# Mutational analysis of a minibinder against S-adenosylmethionine decarboxylase proenzyme

The binder covers a β-strand and the adjoining loop near the C-terminus of S-adenosylmethionine decarboxylase proenzyme from a Candidatus Bathyarchaeota archaeon. This surface offers backbone groups for strand pairing, with side chains that run from glutamine and threonine through a hydrophobic stretch to an acidic loop.

Target sequence: MRLGIHIVADLLLCQGDALKDDALIEKTLKKAAEEAGLQVIGVTTHRFEPYGVSSVLLIKESHISVHTWPEYGFAALDIFVCGGDPAKALKVIEEAFKPKQTTVIKIERGVDIEGRASA

Starting binder sequence: GGGIVEFFIDVELEKLNLRGEPVTVKVDIHTRLEDPSRKARVLRRDIAWVYSRAAAQGARVTSMRIYDAAELQ

Predicted starting complex, target first:
Amino acid sequence: MRLGIHIVADLLLCQGDALKDDALIEKTLKKAAEEAGLQVIGVTTHRFEPYGVSSVLLIKESHISVHTWPEYGFAALDIFVCGGDPAKALKVIEEAFKPKQTTVIKIERGVDIEGRASA
Amino acid sequence: GGGIVEFFIDVELEKLNLRGEPVTVKVDIHTRLEDPSRKARVLRRDIAWVYSRAAAQGARVTSMRIYDAAELQ
Repeated sequence: MRLGIHIVADLLLCQGDALKDDALIEKTLKKAAEEAGLQVIGVTTHRFEPYGVSSVLLIKESHISVHTWPEYGFAALDIFVCGGDPAKALKVIEEAFKPKQTTVIKIERGVDIEGRASA
Repeated sequence: GGGIVEFFIDVELEKLNLRGEPVTVKVDIHTRLEDPSRKARVLRRDIAWVYSRAAAQGARVTSMRIYDAAELQ
């Protein structure tokens, strides 16, 4: 049994100016959720000084988040889902940020919950 | 010339559930880079990350398969 899938992705050497654009980042996360078949519940986005954006999208069964360091061309992504197709969400984000290097880690979550002690 | 390199690491970790029984956790890594000369260094980094993550979760690596895009054809 598996309760969820957690994608942890590092996007390096991102091209262009998307990583400092909080409105574009928020729009991108919403589109990624839609393409993955995930229902958006809400979003919180914050822009830091001097740059850098954090955006957290709450979806019905978990979340999608991004933290950017535009000065390094770097974005850290989390996509945690219980259903849907998280690979489609990742593709949408990669197309928007245009990284030259990515490392994508997919981890099964909640596999160790089975076997809880019986009374 | 300086094309795209992709490689994959498919990992199975073993850890214990709440009853102390072994369970398998799958971890898959996919790395893509536009600099083939860095492949060996990045691959070593990714492998090290697997073992670091396993230790942090109280798990051990029981299976690791490493392959590149050429092996998918």

The second strand of the 73-residue binder pairs antiparallel with the target strand. Binder K26, D28, H30, R32 and the loop residue E34 form backbone hydrogen bonds with target E108, K106, V104, T102 and K100, respectively. From the binder's first helix, R38, R45 and W49 reach target Q101, T103 and I105.

All structures here are models, and every effect on binding is calculated rather than measured. Mutations always refer to the binder, and each variant is built on and compared with the current lead, initially the starting design.

## 1. R19Q and R38F

R19Q changes a loop residue with no steady target contact, while R38F replaces a helix arginine that hydrogen-bonds to target Q101. Predicted binding is essentially unchanged, and the starting design remains the current lead. Neither new side chain engages the target consistently, which suggests that the bond from R38 is dispensable.

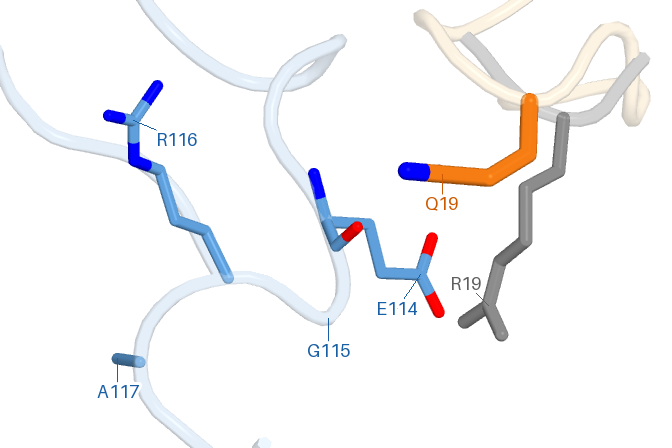
R19Q near target E114, G115, R116 and A117, with the old side chain in gray, the new one in orange and target residues in blue. Throughout, dashed lines are the polar contacts of just the one model drawn; some don't hold up in repeat predictions, and the text doesn't count them.

## 2. T24D and E34N

Binder T24, on the pairing strand, only grazes target E108 and V111, whereas E34 lies against target K100 and pairs with its backbone. With T24D and E34N, predicted affinity decreases, and neither is kept. The model cannot place this variant on the target with confidence, so its contacts cannot be interpreted and the cause remains uncertain.

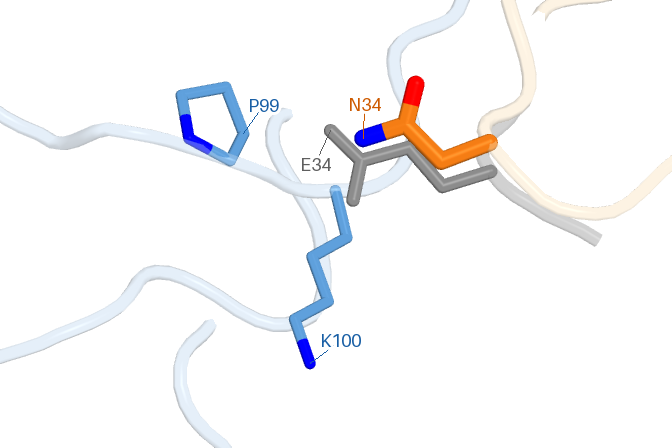
E34N with target P99 and K100.

## 3. H30F and R38G

H30F alters a strand residue paired with the backbone of target V104, and R38G removes the side chain bonded to target Q101. The variant scores about level with the current lead and is not retained. F30 preserves the backbone bond, G38 makes no steady contact, and binder L18 gains packing against target I113. Again, the R38 bond appears to contribute little.

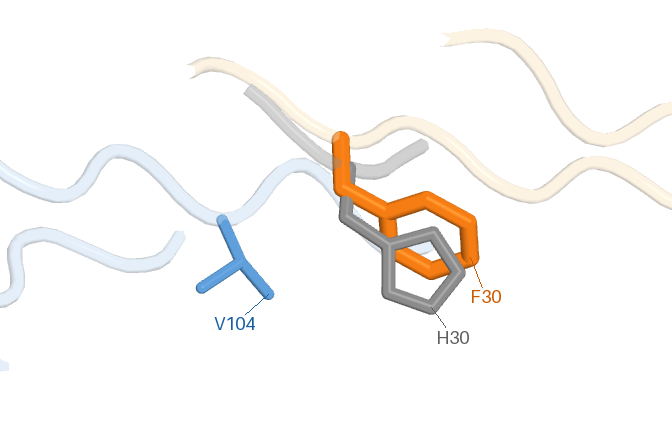
H30F with target V104.

## 4. T31S and R53Y

T31S removes a methyl group from a strand residue that hydrogen-bonds to target T103. R53Y replaces a helix arginine that has no persistent partner on the target. Predicted affinity increases, and this variant becomes the current lead.

S31 keeps the hydrogen bond, Y53 packs against target I107, and binder V23 gains contact with target V111. An aromatic ring covering a hydrophobic isoleucine is a plausible source of the gain, although the two mutations are not separated here.

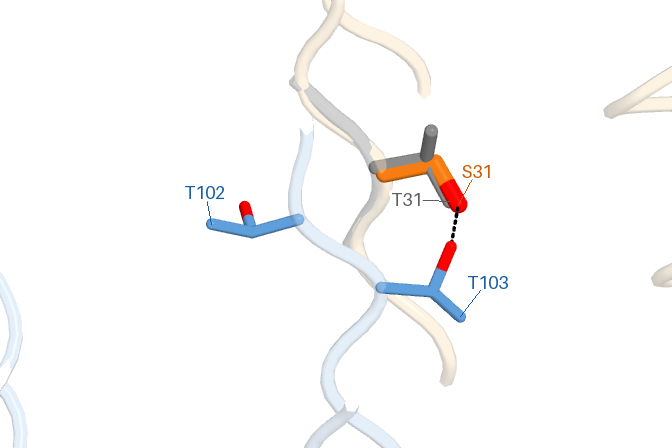
T31S with target T102 and T103.

## 5. E34D, R38F and Y53R

E34D shortens the loop residue paired with target K100, R38F removes the arginine bonded to target Q101, and Y53R replaces the ring on target I107. The calculation disfavors the combination, which is discarded.

D34 keeps the K100 contacts and adds a hydrogen bond to Q101, which F38 only brushes. R53 still reaches I107 but brings positive charge near target R109, and binder V23 loses its packing on target V111. Charge repulsion may contribute to the decline.

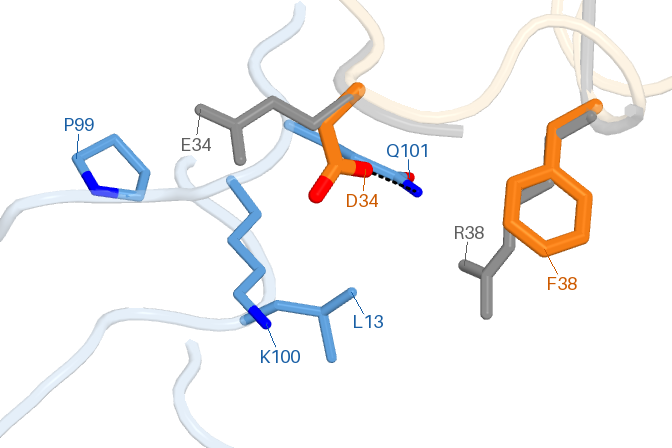
E34D and R38F with target L13, P99, K100 and Q101.

## 6. E21S and S31A

Both mutations lie on the pairing strand, where E21 has no steady target contact and S31 hydrogen-bonds to target T103. E21S with S31A reduces predicted binding, so the current lead stands. S21 remains unengaged, and A31 only skims target T102 and T103. Because alanine has no hydroxyl, the lost hydrogen bond is the likelier cause.

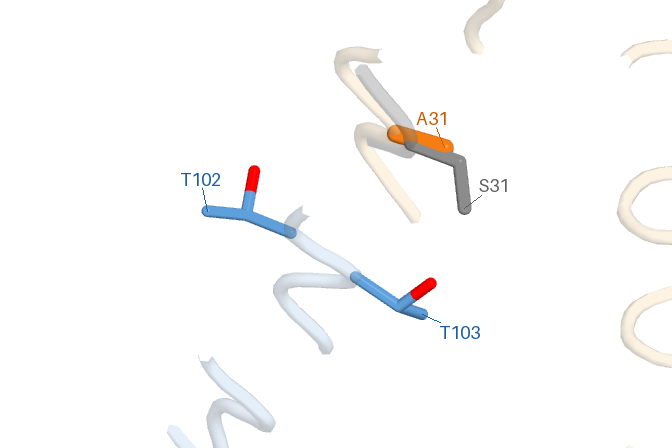
S31A with target T102 and T103.

## 7. R32V and V42I

R32V changes the strand residue paired with target T102, and V42I enlarges a helix residue in marginal contact with target Q101 and T103. The variant scores far below the current lead and is dropped. V32 retains the backbone bond, I42 grazes Q101, and binder N17 loses packing against target E114 at the far end of the site. These modest changes do not explain so large a decrease.

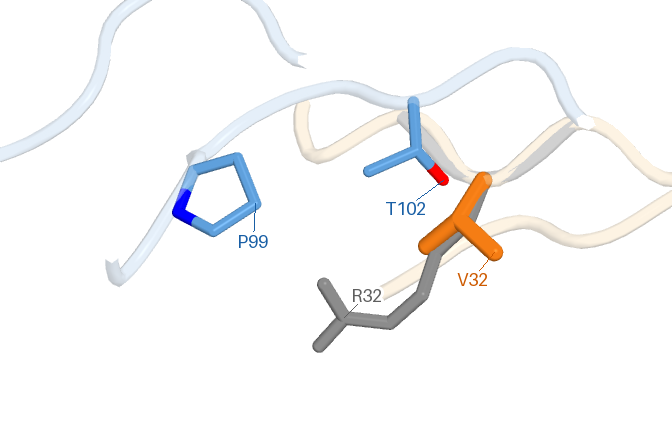
R32V with target P99 and T102.

## 8. K26R and S31T

K26R exchanges one basic residue for another where the strand bonds to and packs against target E108. S31T restores threonine at the position bonded to target T103. Predicted affinity is about the same, and the current lead is kept.

Both new residues preserve these contacts. Position 31 thus seems to accept either hydroxyl side chain, which points indirectly to Y53 as the main contributor in variant 4.

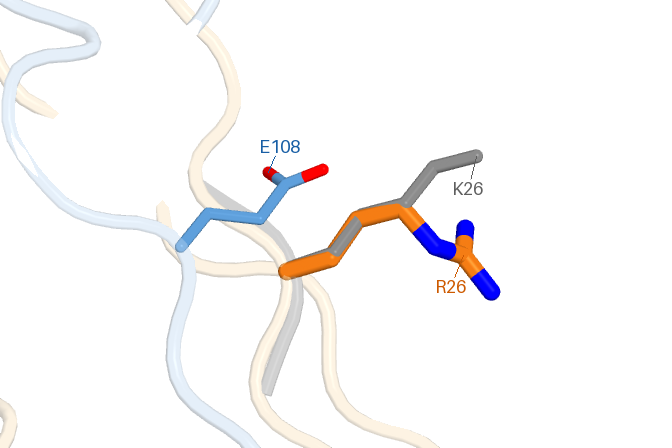
K26R with target E108.

## 9. L18Q, E21L and E34R

Binder loop residues L18 and E34 form backbone bonds with target D112 and K100, respectively, while E21 has no regular partner. Together, L18Q, E21L and E34R decrease predicted affinity and are not carried forward.

Q18 bonds to the backbone of target E114 instead of D112, and binder N17 loses its packing on E114. L21 stays unengaged, and R34 keeps the K100 contacts. Rearrangement around position 18 may be responsible, but so may the charge reversal at position 34, beside a target lysine.

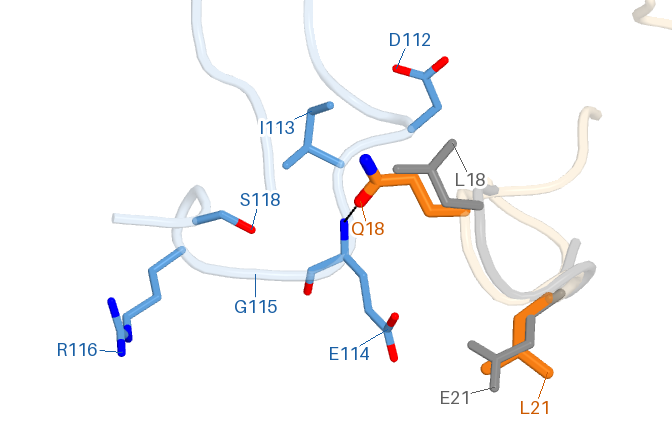
L18Q and E21L with target D112, I113, E114, G115, R116 and S118.

## 10. D46N, V61I and A70S

D46N neutralizes a helix residue that lightly touches target T103. V61I, in the third strand, and A70S, in a loop, alter residues with no steady target contact. Predicted binding is improved, and all three enter the current lead. N46 still only grazes T103, and I61 and S70 remain outside the interface, so the contacts do not account for the gain.

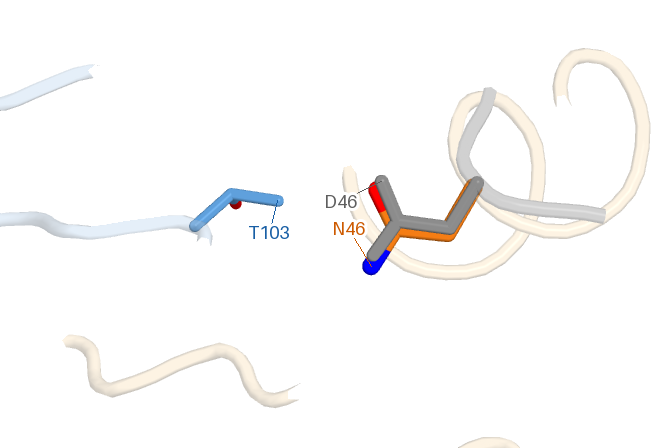
D46N with target T103.

## 11. S31V, L43E and Y51R

S31V replaces the serine bonded to target T103, while L43E and Y51R add charges at helix positions that do not engage the target. This set scores below the current lead and is set aside. V31 packs against T103 without the hydrogen bond, and E43 and R51 find no target partner. As with alanine, loss of the hydroxyl is a likely cost, though the helix mutations may also matter.

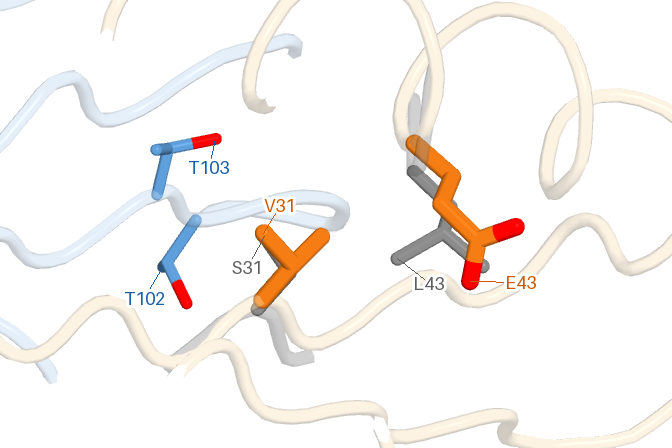
S31V and L43E with target T102 and T103.

## 12. N17Q, I29L and V42I

N17Q lengthens a first-strand residue resting on target D112, and I29L reshapes a pairing-strand residue on target I105. V42I alters the helix beside target Q101 and T103. Predicted binding is reduced, leaving the current lead in place.

Q17 makes only glancing contact with target V111, D112 and E114. L29 still meets I105, and I42 remains peripheral. Looser packing at position 17 could explain the result, but V42I is also shared with the disfavored variant 7.

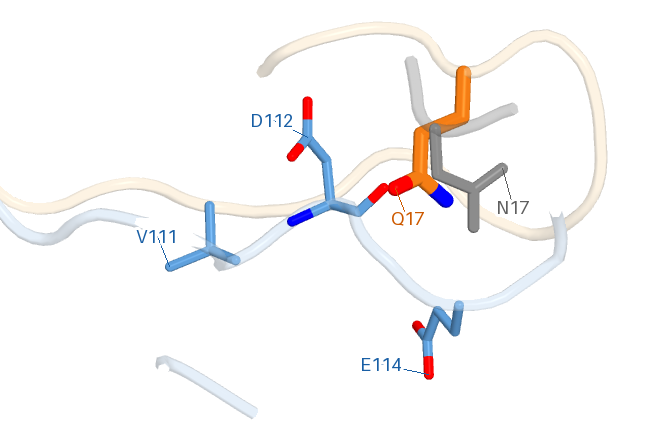
N17Q with target V111, D112 and E114.

## 13. R45E and A55R

Both mutations are in the first helix, where R45 by now only brushes target T103 and A55 has no steady contact. R45E with A55R is favored by the calculation and becomes the current lead.

Neither new residue contacts the target consistently, but the interface shifts at the target loop. Binder N17 hydrogen-bonds to the backbone of target D112 and packs against target I113, whose backbone now pairs with binder L18. Packing of N17 on D112 and of binder V23 on target V111 is lost. The new bonds may underlie the gain, although how the helix mutations would produce them is unclear.

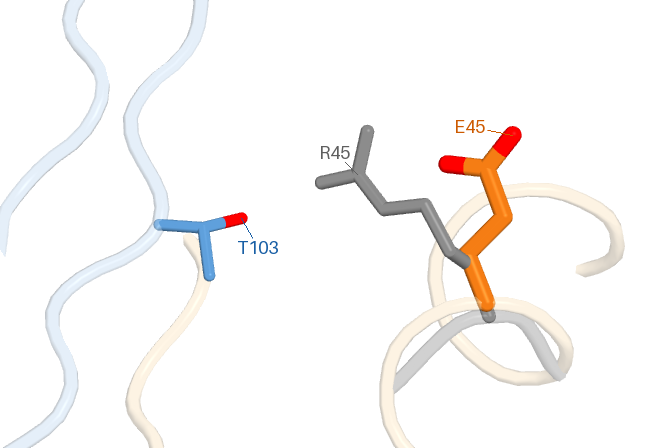
R45E with target T103.

## 14. S31V, R32G and Y53E

S31V and R32G alter neighboring strand residues bonded to target T103 and T102, and Y53E replaces the ring on target I107. Predicted affinity decreases sharply, and the variant is rejected.

V31 packs without a hydrogen bond, G32 keeps its backbone pairing, and E53 scarcely reaches I107. Binder N17 and L18 lose their newly gained loop contacts, while N17 and K15 settle against target D112, K15 through a salt bridge. Several costs probably combine, including the lost hydroxyl, reduced cover of I107 and glycine's low strand propensity.

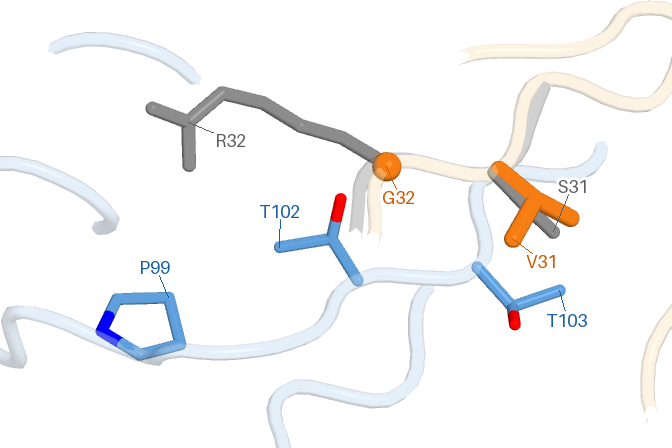
R32G and S31V with target P99, T102 and T103.

## 15. K26R, S31V and Y51R

K26R and S31V change the strand residues bonded to target E108 and T103, and Y51R changes a helix residue outside the interface. The calculation strongly disfavors this variant, and the current lead stands.

R26 keeps the E108 contacts and R51 makes no steady contact. V31 again trades the hydrogen bond for packing, and binder N17 and L18 lose their bonds to target D112 and I113. Since K26R is tolerated in variant 8, suspicion falls on S31V and Y51R, which also occur together in variant 11.

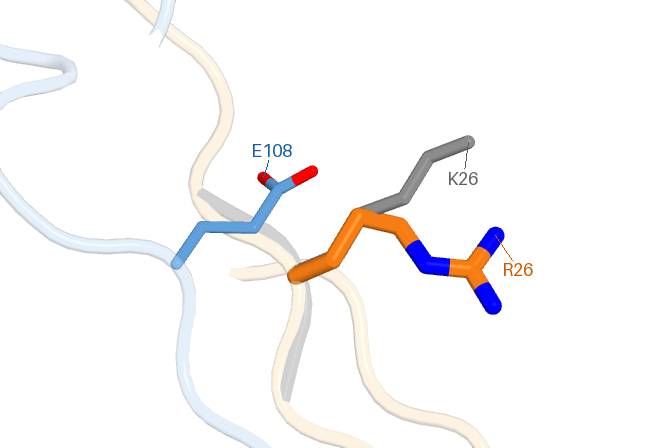
K26R with target E108.

## 16. L18A, D28F and L33A

L18A truncates the loop residue that pairs with and packs against target I113. On the strand, D28F replaces the backbone partner of target K106, and L33A shortens a side chain lying on target Q101. The variant scores below the current lead and is not kept.

A18 disengages, and binder N17 and R19 lose packing on target I113 and E114. F28 keeps the backbone bond and adds packing on K106, while A33 still touches Q101. Weaker loop contact, a smaller side chain at position 33 and removal of an acid near K106 are all possible causes.

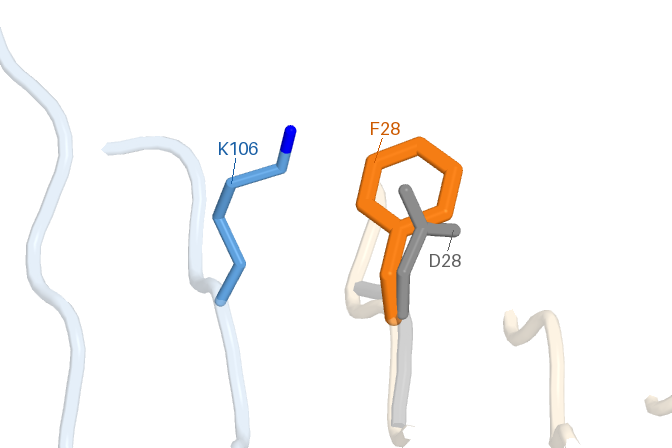
D28F with target K106.

## 17. E34Q and Y53K

E34Q neutralizes the loop residue paired with target K100, and Y53K substitutes lysine for the helix tyrosine on target I107. Predicted binding is greatly reduced, so neither is adopted.

Q34 preserves the K100 contacts, but K53 has no steady partner. Binder N17 and L18 lose their bonds to the target loop, and binder K15 regains its salt bridge with target D112. Loss of the ring on I107 is a likely cause, consistent with the other replacements of Y53, although the charge at position 34 may count too.

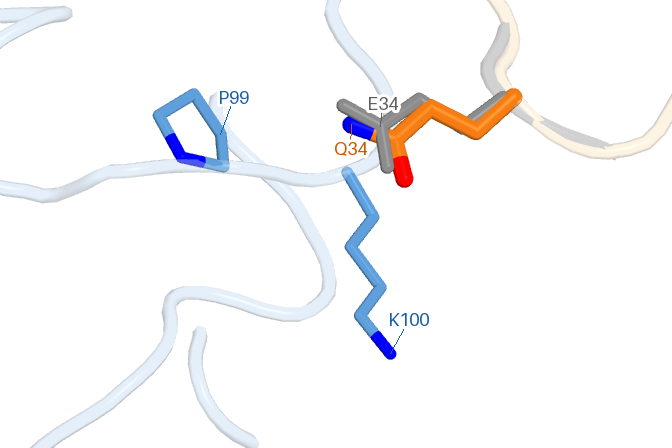
E34Q with target P99 and K100.

## 18. K26E, D28T and Y53R

K26E and D28T alter the strand residues paired with target E108 and K106, and Y53R removes the ring from target I107. A large decrease in predicted affinity follows, and the current lead is retained.

The strand's backbone bonds persist, but E26 sits near the like charge of E108, and R53 approaches target R109 without packing on I107. Binder N17 and L18 also lose their loop bonds. Electrostatic repulsion probably compounds the loss of hydrophobic contact.

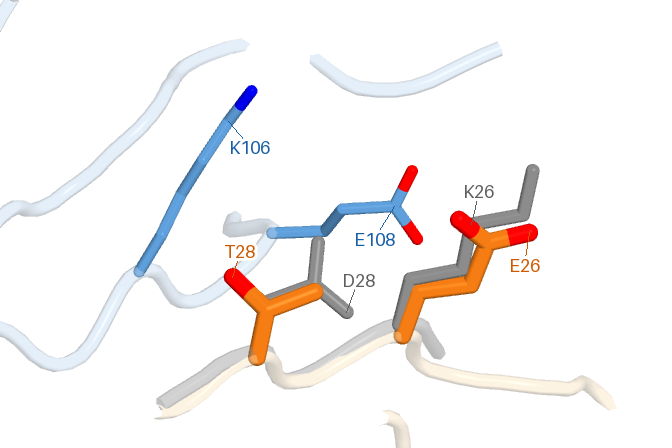
K26E and D28T with target K106 and E108.

## 19. L18A and V42T

L18A shortens the loop residue engaged with target I113, and V42T introduces a hydroxyl where the helix grazes target Q101 and T103. Predicted binding is effectively unchanged, and the mutations are not carried forward.

T42 hydrogen-bonds to Q101. A18 disengages, binder N17 loses its packing on I113, and binder R19 loses its contacts with target E114. Either the new bond offsets these losses, or these loop contacts contribute little.

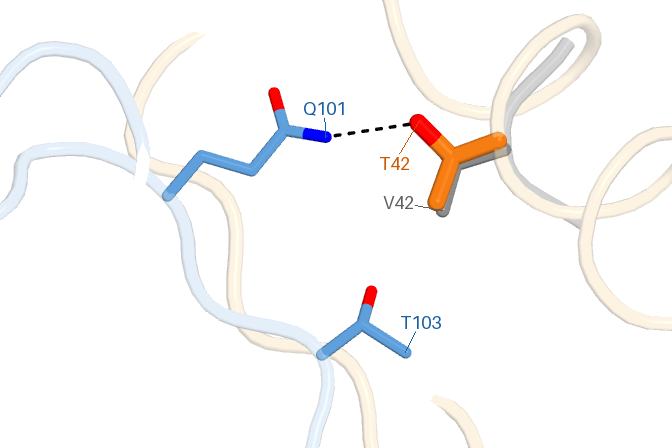
V42T with target Q101 and T103.

## Final design

The best design is variant 13, which carries T31S, R45E, D46N, R53Y, A55R, V61I and A70S. Its predicted affinity is far above that of the starting design, and its interface is modelled with confidence.

Final binder sequence: GGGIVEFFIDVELEKLNLRGEPVTVKVDIHSRLEDPSRKARVLRENIAWVYSYARAQGARITSMRIYDASELQ

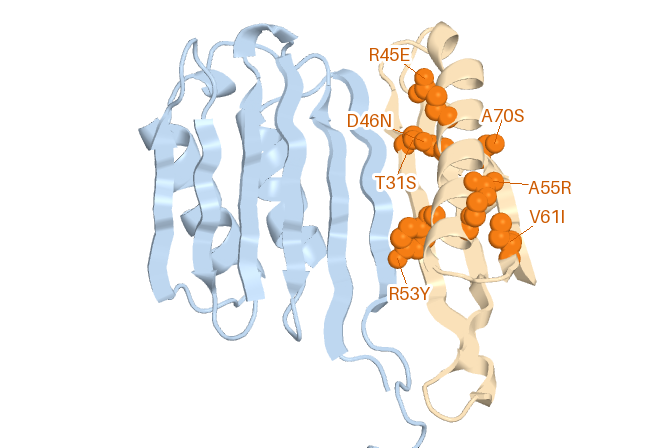
The final complex, with the target in pale blue, the binder in pale orange and side chains that differ from the start as orange spheres.

## What the predictions favor at this site

The predictions favor a binder strand that pairs with target K100 through E108, using binder positions 26, 28, 30, 32 and 34. Beside it, binder V27, I29, W49 and Y53 provide aliphatic and aromatic cover for target I105 and I107. Tyrosine is the preferred residue among those tried at position 53, as every variant replacing it with a charged residue scores lower. Position 31 favors serine or threonine, which can hydrogen-bond to target T103.

Binder N17, L18 and R19 extend the interface over target D112 to E114, although some of these contacts can be lost without a net predicted penalty. Positions 30 and 38 appear tolerant. The retained mutations at positions 45, 46, 55, 61 and 70 make little or no target contact and support no clear rule.

Because every variant combines mutations, preferences at single positions remain inferences. Intact backbone pairing does not appear sufficient, since variants replacing R32 or E34 score lower even when it survives. The calculations favor keeping those residues and a basic side chain at position 26, and avoiding alanine or valine opposite target T103, negative charge beside target E108, and positive charge near target R109.